Student: How can an antibody grip a surface made largely of strands, where charged side chains lie beside exposed hydrophobic ones? That is the problem at this site on a DUF2141 domain-containing protein from a marine sediment metagenome.

Target: MSRWLLIALVGLLGWVPPAPSVSLRVQPRIAFVPVVWIVSVRVPPHPENRYLVIGYRMDGEDGWTTVSSMTLDGENERESPLGPRGREIRQTRPGSYTMLAQVKNGLGAVTAQDKARLRVLKWGG

Starting Fv: VH: QVQLVQSGAEVKKPGASVKVSCETSGYTFTDHEISWVRQAPGHGLEWMGWINPYSGNTNYAQKLQGRVTMTTDTSTSTAYMELRSLRSDDTAVYYCARDFDFDLDEYYWGQGTLVTVSS VL: DIQMTQSPSSVSASVGDRVTITCRASQGIIHNLAWFQHKPGKAPKLLIYAAFIRPSGVPSRFSGSGSGTDFTLTISSLQPEDFATYYCQQQYGQTFTFGQGTRLEIK

This is the structural model for those sequences.
């Protein structure tokens, strides 16, 4: 009753919740080794939000390195799940990377995602 | 191969809105962010904002918050920039630009769109 | 937004001269700085990114240096096609602000 009633009440009042979303911020996007990536994410409240998974991978490789994996309460969603200043990740290996953030519902389906491309450069070319 | 083709020049009155298009080709549209940059006559380059076509997320220059909206249409690989409540000092050449391609060692720009705001 | 300040605002120089343009960020940006050349009626052209890196096709007379807040673009031997306006752009934050530009004119 609570979830369906909330949807109906929002519709009756002319207010609808926005679609699930996630914003990923990483800085710097380009740096020489060693780099400290500052990773932050914003997840606006949504009643279907149940999981947030953030990871990165060097392009061309199979495996993901997990930055964070957590559960979400869609009604009390934190705007800064990684903290107000974000999470620091030290990277010493040159290459091109993709960082991916995914929000999932209670069935484990991805309902929102964001990505950033990152470049880590070696000194002296 | 990579091309960014912008819509044509526009003349607008103060208080109107303008929507400039940037049709892209030659790459996977959702893999790269699109920035918008303008230059008023006699002035320097001004970064306006960017959009990530993968997520639809945007970041706008603080000066333009509330007046600018950037969108994309992934079915046509086209980015849009809308500037509302136009003033005479919004007269400028507006550029779209795709972010740097480390594999191709290139930065790609549209040809520019002149927007003139006059009474 | 991170503010970028260029110096000088304009330079008069002759072909063959060595020209140095500086750019200062209002906060540290590590090496996240690009230099652009801009001529009227044309799109800006990338000369340097990551403070030091010259894309292929950019002449070797252009070089970049610096880190943190203070950056320099150097043109080692000025050519006729180099008369233009030069901009730095920080690419560190969530917004990518330009410096105000340096106009390079023929003496």
């Amino acid at each position: 009753m609570s979830r369906w009633l909330l949807i109906a009440l929002v519709g009756l009042l002319g207010w609808v919740p926005p679609a699930p979303s996630v914003s990923l911020r990483v800085q710097p996007r380009i740096a020489f080794v060693p780099v400290v990536w500052i990773v932050s994410v914003r997840v606006p409240p949504h009643p279907e939000n149940r999981y947030l998974v953030i990871g990165y991978r060097m392009d061309g490789e199979d495996g993901w390195t997990t930055v964070s994996s957590m559960t979400l309460d869609g009604e009390n969603e934190r705007e800064s799940p990684l903290g107000p200043r974000g999470r620091e990740i030290r990277q010493t290996r040159p290459g091109s990377y993709t960082m991916l953030a995914q929000v999932k519902n209670g069935l484990g389906a991805v309902t929102a995602q964001d990505k950033a491309r990152l470049r880590v450069l070696k000194w002296g070319g | 191969q990579v091309q960014l083709v912008q819509s044509g020049a526009e003349v607008k009155k103060p208080g109107a809105s303008v929507k400039v298009s940037c049709e892209t080709s030659g790459y996977t549209f959702t893999d790269h962010e699109i920035s918008w940059v303008r230059q008023a006559p006699g002035h320097g380059l001004e970064w306006m904002g960017w959009i990530n076509p993968y997520s639809g997320n945007t970041n706008y220059a603080q000066k333009l918050q509330g007046r600018v909206t950037m969108t994309t249409d992934t079915s046509t690989s086209t980015a849009y920039m809308e500037l509302r409540s136009l003033r005479s000092d919004d007269t400028a050449v507006y550029y779209c630009a795709r972010d740097f391609d480390f594999d191709l060692d290139e930065y790609y720009w549209g040809q520019g769109t002149l927007v003139t705001v006059s009474s | 937004d991170i503010q970028m300040t260029q110096s000088p605002s304009s330079v008069s120089a002759s072909v063959g001269d060595r020209v140095t343009i500086t750019c200062r960020a209002s906060q540290g940006i590590i090496h996240n700085l690009a230099w652009f050349q801009h001529k009227p009626g044309k799109a800006p052209k990338l000369l340097i990114y990551a403070a030091f890196i010259r894309p292929s096709g950019v002449p070797s007379r252009f070089s970049g240096s610096g880190s943190g807040t203070d950056f320099t673009l150097t043109i080692s031997s000025l050519q006729p096609e180099d008369f233009a306006t030069y901009y730095c752009q920080q690419q560190y934050g969530q917004t990518f602000t330009f410096g105000q530009g340096t106009r390079l004119e023929i003496k």

Tutor: We can follow it through mutations, bearing in mind that all structures and binding changes are predictions, not measurements. HC and LC mark the antibody's heavy and light chains, each numbered sequentially.

Student: What does the first trial, LC G93L in CDR-L3, do?

Tutor: It is predicted to bind far worse than the start. The glycine only grazes target Q27, and with leucine no reliable binding pose emerges. The loop may need glycine's small size or backbone freedom.

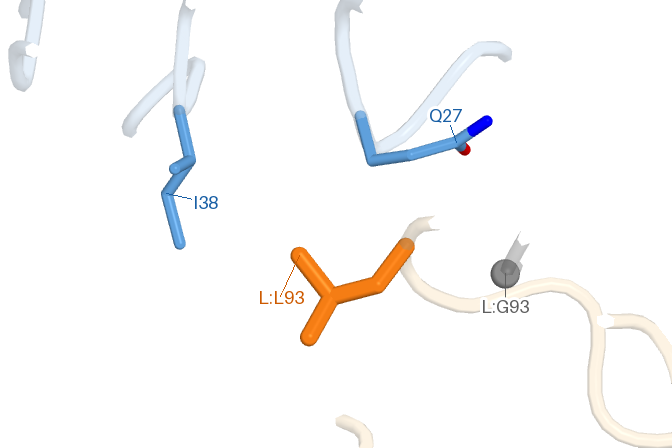
LC G93L near target Q27 and I38, with the old side chain gray, the new one orange and target residues blue. The close-ups each come from a single predicted structure, whose polar contacts are dashed; some don't hold up in repeat predictions, and the text doesn't count them.

Student: What about HC S55H in CDR-H2 with LC I53T in CDR-L2?

Tutor: The pair is computed to be strongly unfavorable. HC S55 hydrogen-bonds to target D114, while LC I53 rests against target F32. Crowding the former contact or weakening the latter could matter, but the variant's pose is too uncertain to tell.

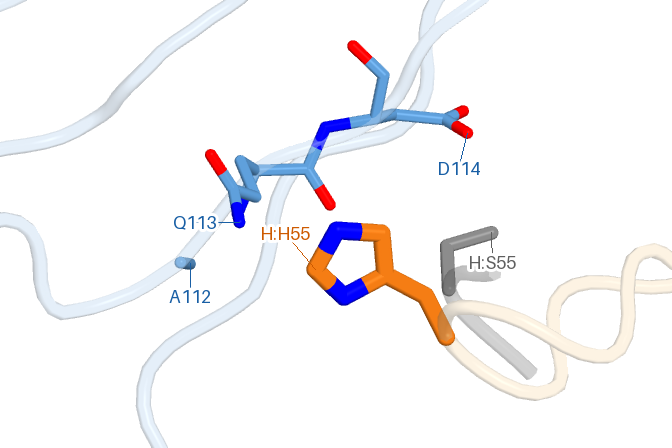
HC S55H, laid onto the earlier design's pose, near target A112, Q113 and D114.

Student: And HC N57Y with LC F52V, in those same loops?

Tutor: Predicted affinity is much lower, with no dependable pose. HC N57 hydrogen-bonds to target D114 and the backbone of target V22, and LC F52 lies against target F32 and W123. Both arrangements change together, so neither mutation can be singled out.

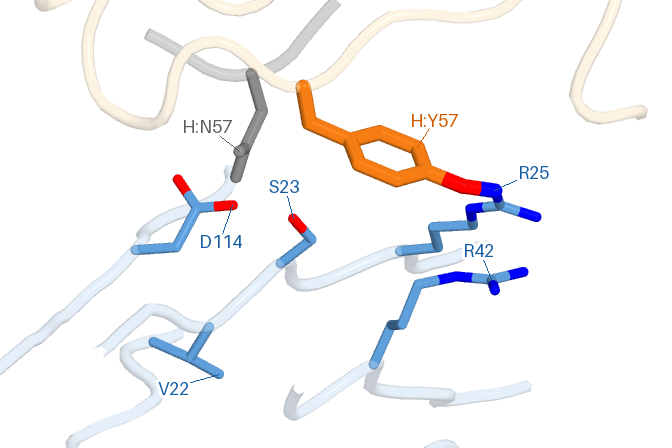
HC N57Y near target V22, S23 and D114.

Student: Suppose two CDR-H2 neighbors change, HC Y54L and HC S55R?

Tutor: That is expected to hurt badly. The tyrosine spans target Q113, D114 and K115, and the serine bonds to that same aspartate. Arginine could pair with an acid in principle, but may be too long here. The variant cannot be placed confidently, and the start remains the running best.

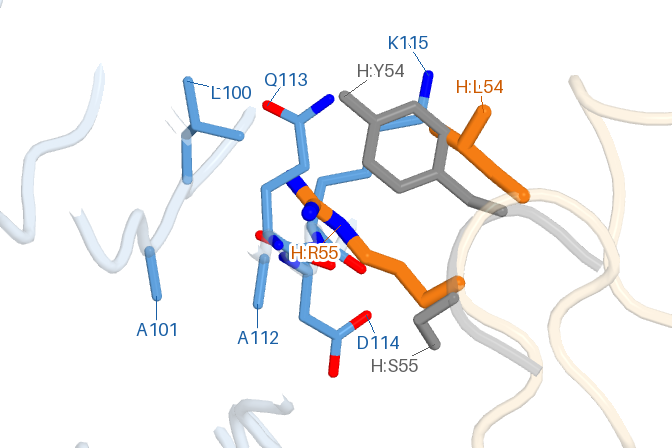
HC Y54L and HC S55R, laid onto the earlier design's pose, near target L100, Q113, D114 and K115.

Student: How does HC F102Y in CDR-H3 fare?

Tutor: It is predicted to be beneficial and becomes the running best. Either ring sits against target I30 and R119. Elsewhere, HC D103 gains a salt bridge to target R119, and LC Y49 and LC A50 now meet target I30. The added hydroxyl may help indirectly, by settling neighboring loops.

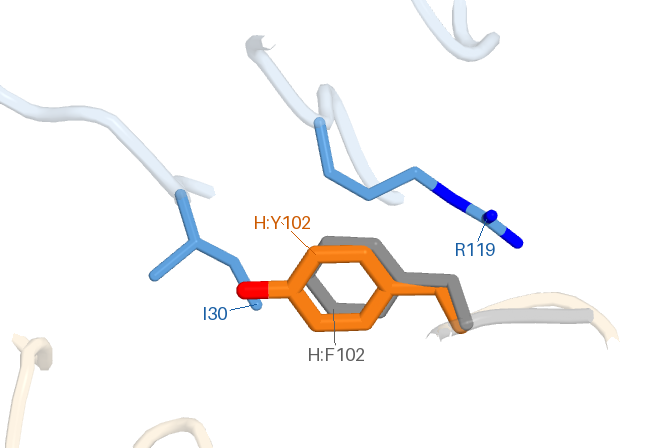
HC F102Y beside target I30 and R119.

Student: With that tyrosine carried forward, what does LC F52R do?

Tutor: It is computed to be unfavorable. Arginine still touches target F32 and W123, but a flexible, charged side chain probably suits this hydrophobic patch less well than phenylalanine.

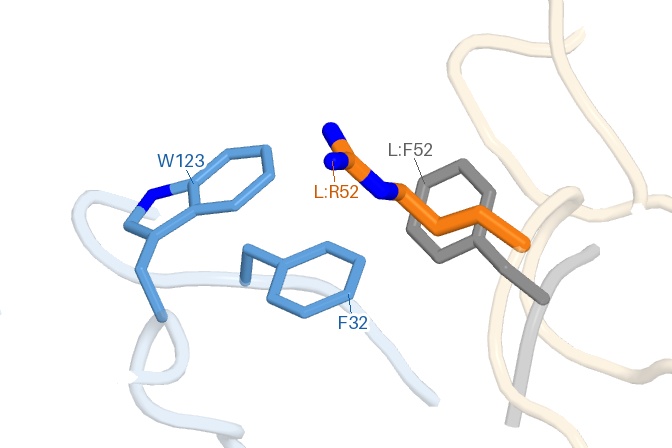
LC F52R beside target F32 and W123.

Student: What happens with HC N57S?

Tutor: Predicted affinity is far lower. Serine hydrogen-bonds to target S23 and D114 but loses asparagine's bond to the target V22 backbone, and LC A50 leaves target I30. Polarity alone seems insufficient, and asparagine's reach may matter.

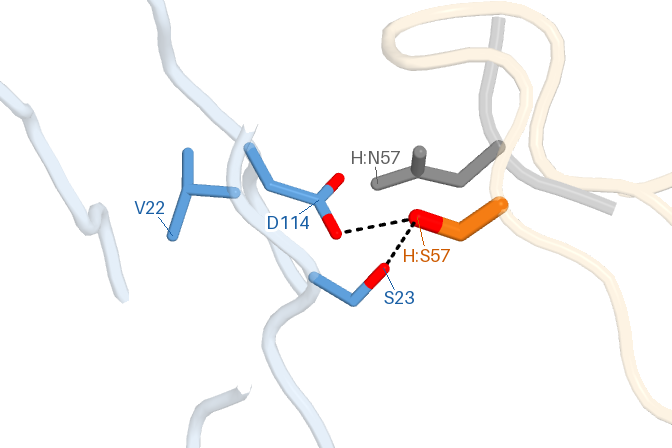
HC N57S near target V22, S23 and D114.

Student: And LC Y92D in CDR-L3?

Tutor: It is predicted to be highly deleterious. Tyrosine lies against target Q27 and P28, and aromatic rings are good partners for proline. A small, charged aspartate probably cannot replace that surface, and no convincing pose remains.

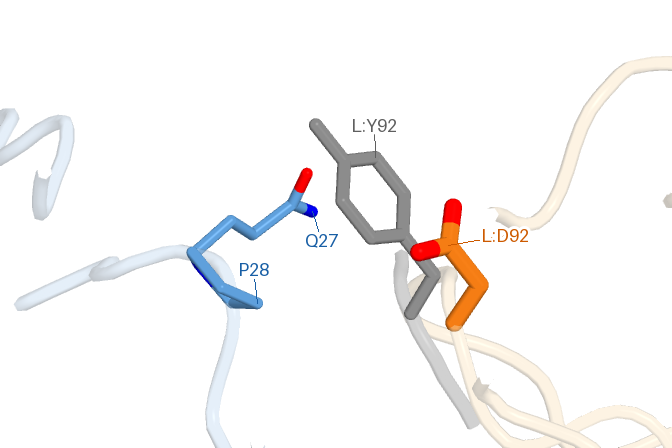
LC Y92D beside target Q27 and P28.

Student: What of HC F100V in CDR-H3 with LC H31R in CDR-L1?

Tutor: This variant is predicted to bind much worse, and its placement is uncertain. LC H31 contacts target F32 and W123. HC F100 has no persistent target contact, though it might support its loop. Either mutation could be responsible.

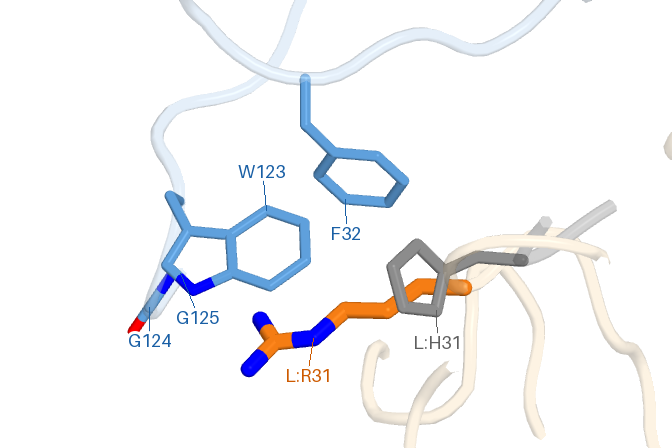
LC H31R near target F32 and W123.

Student: How about HC H32E in CDR-H1?

Tutor: It is expected to hurt. Histidine only brushes target R117, whereas glutamate forms a salt bridge with it, so the contacts do not explain the result. Perhaps stripping water from the charges costs more than pairing them returns.

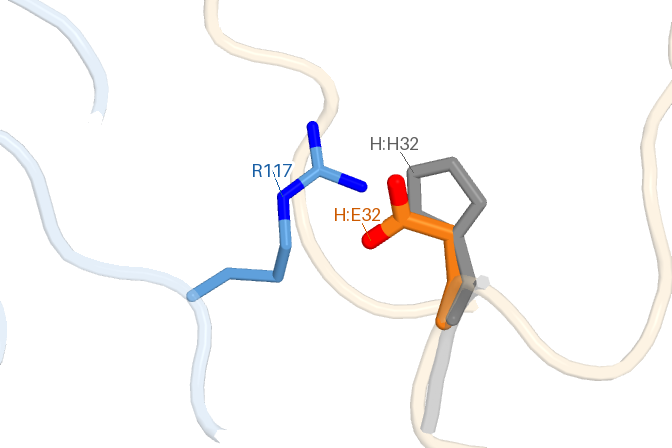
HC H32E beside target R117.

Student: What does HC Y54F do?

Tutor: Predicted affinity is much higher, making this the running best. The hydrogen bond to target Q113 disappears, but the ring still covers target L100, Q113, D114 and K115, and LC A50 picks up contact with target F32. The ring appears to be what counts, while the hydroxyl may be costly to bury.

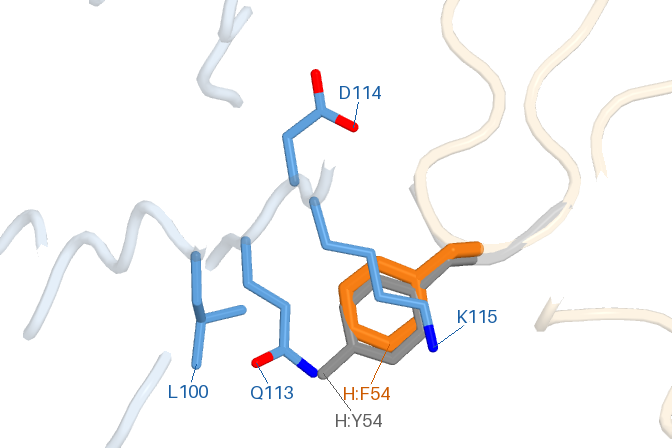
HC Y54F against target L100, Q113, D114 and K115.

Student: On that background, what about HC E33W in CDR-H1 with LC F52I?

Tutor: Together they are computed to be favorable, and both join the running best. HC W33 trades a salt bridge with target R29 for packing against it, plausible for a broad ring beside arginine. LC I52 keeps a nonpolar contact with target F32 and W123. Their separate contributions are unknown.

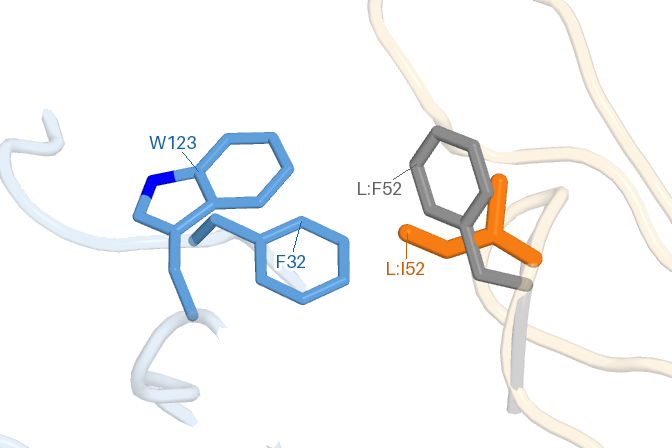
LC F52I beside target F32 and W123.

Student: And LC A50F in CDR-L2?

Tutor: It is predicted to be strongly deleterious. Alanine touches target F32, while phenylalanine also reaches target I30, A31 and L121. Despite new backbone hydrogen bonds from CDR-L3, LC H31 loses target F32 and W123, and HC W33 loses target R29. The added bulk seems to displace established contacts.

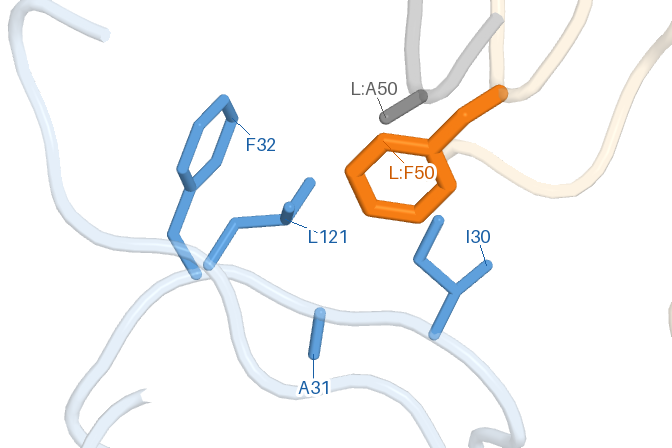
LC A50F among target I30, A31, F32 and L121.

Student: What comes of HC D31G in CDR-H1 with HC Y102S?

Tutor: The combination is predicted to bind worse. Glycine gives up a salt bridge to target K115. Serine exchanges ring packing against target I30 and R119 for a hydrogen bond to target R117, while HC F100 now meets target I30. Either loss might outweigh those gains.

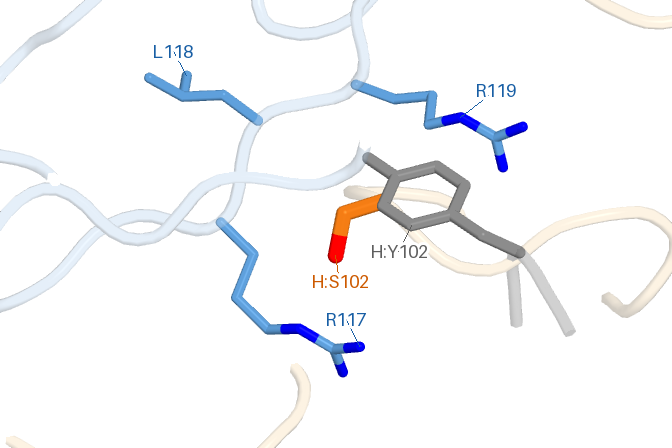
HC Y102S, with the old binder laid onto the new pose, near target R117, L118 and R119.

Student: And HC D99I with HC Y102L, both in CDR-H3?

Tutor: Predicted affinity is lower. Neither residue at HC position 99 contacts the target consistently. Leucine keeps tyrosine's partners, adds target R117 and L118, and makes a backbone hydrogen bond with target R119. CDR-L3 gains backbone bonds too, so the contacts leave this decline unexplained.

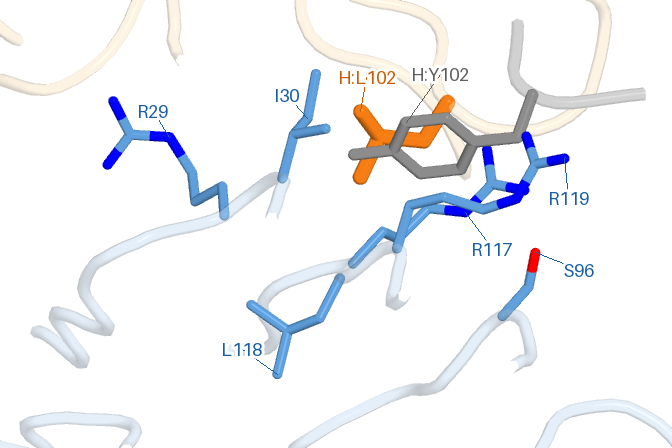
HC Y102L near target I30, R117, L118 and R119.

Student: Which design is best overall?

Tutor: The one carrying HC E33W, HC Y54F, HC F102Y and LC F52I. It is predicted to bind far better than the start, with a confidently modelled interface.

Its sequence: VH: QVQLVQSGAEVKKPGASVKVSCETSGYTFTDHWISWVRQAPGHGLEWMGWINPFSGNTNYAQKLQGRVTMTTDTSTSTAYMELRSLRSDDTAVYYCARDFDYDLDEYYWGQGTLVTVSS VL: DIQMTQSPSSVSASVGDRVTITCRASQGIIHNLAWFQHKPGKAPKLLIYAAIIRPSGVPSRFSGSGSGTDFTLTISSLQPEDFATYYCQQQYGQTFTFGQGTRLEIK

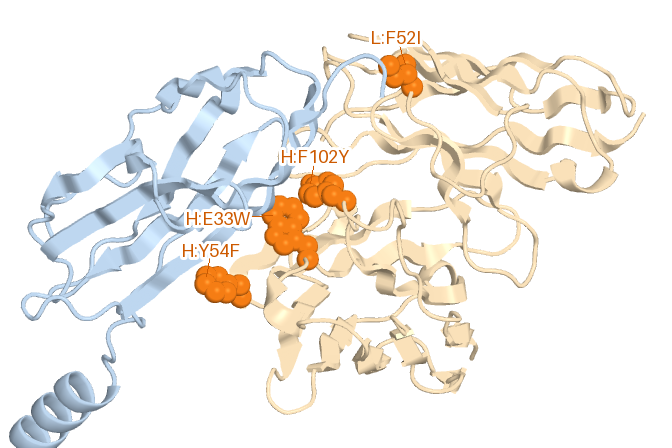
The whole final complex, with the target pale blue, the binder pale orange and side chains that differ from the start as orange spheres.

Student: So what does this target want from a binder?

Tutor: The predictions favor aromatic rings laid across its surface: phenylalanine at HC 54 over target L100 and Q113 to K115, tyrosine at HC 102 against target I30 and R119, and tyrosine at LC 92 against target Q27 and P28. HC W33 on target R29 is supported only in combination with LC I52.

Around target D114, they favor the compact hydrogen-bonding set of HC N52, S55 and N57, with HC D31 pairing with target K115 nearby. The patch at target F32 and W123 suits LC H31 and the nonpolar LC A50, I52 and I53.

They argue against bulk at LC 50 or 93, arginine at LC 52, acids at LC 92 or HC 32, and shortening HC N57 to serine. An extra salt bridge or a broader contact does not by itself raise predicted affinity here.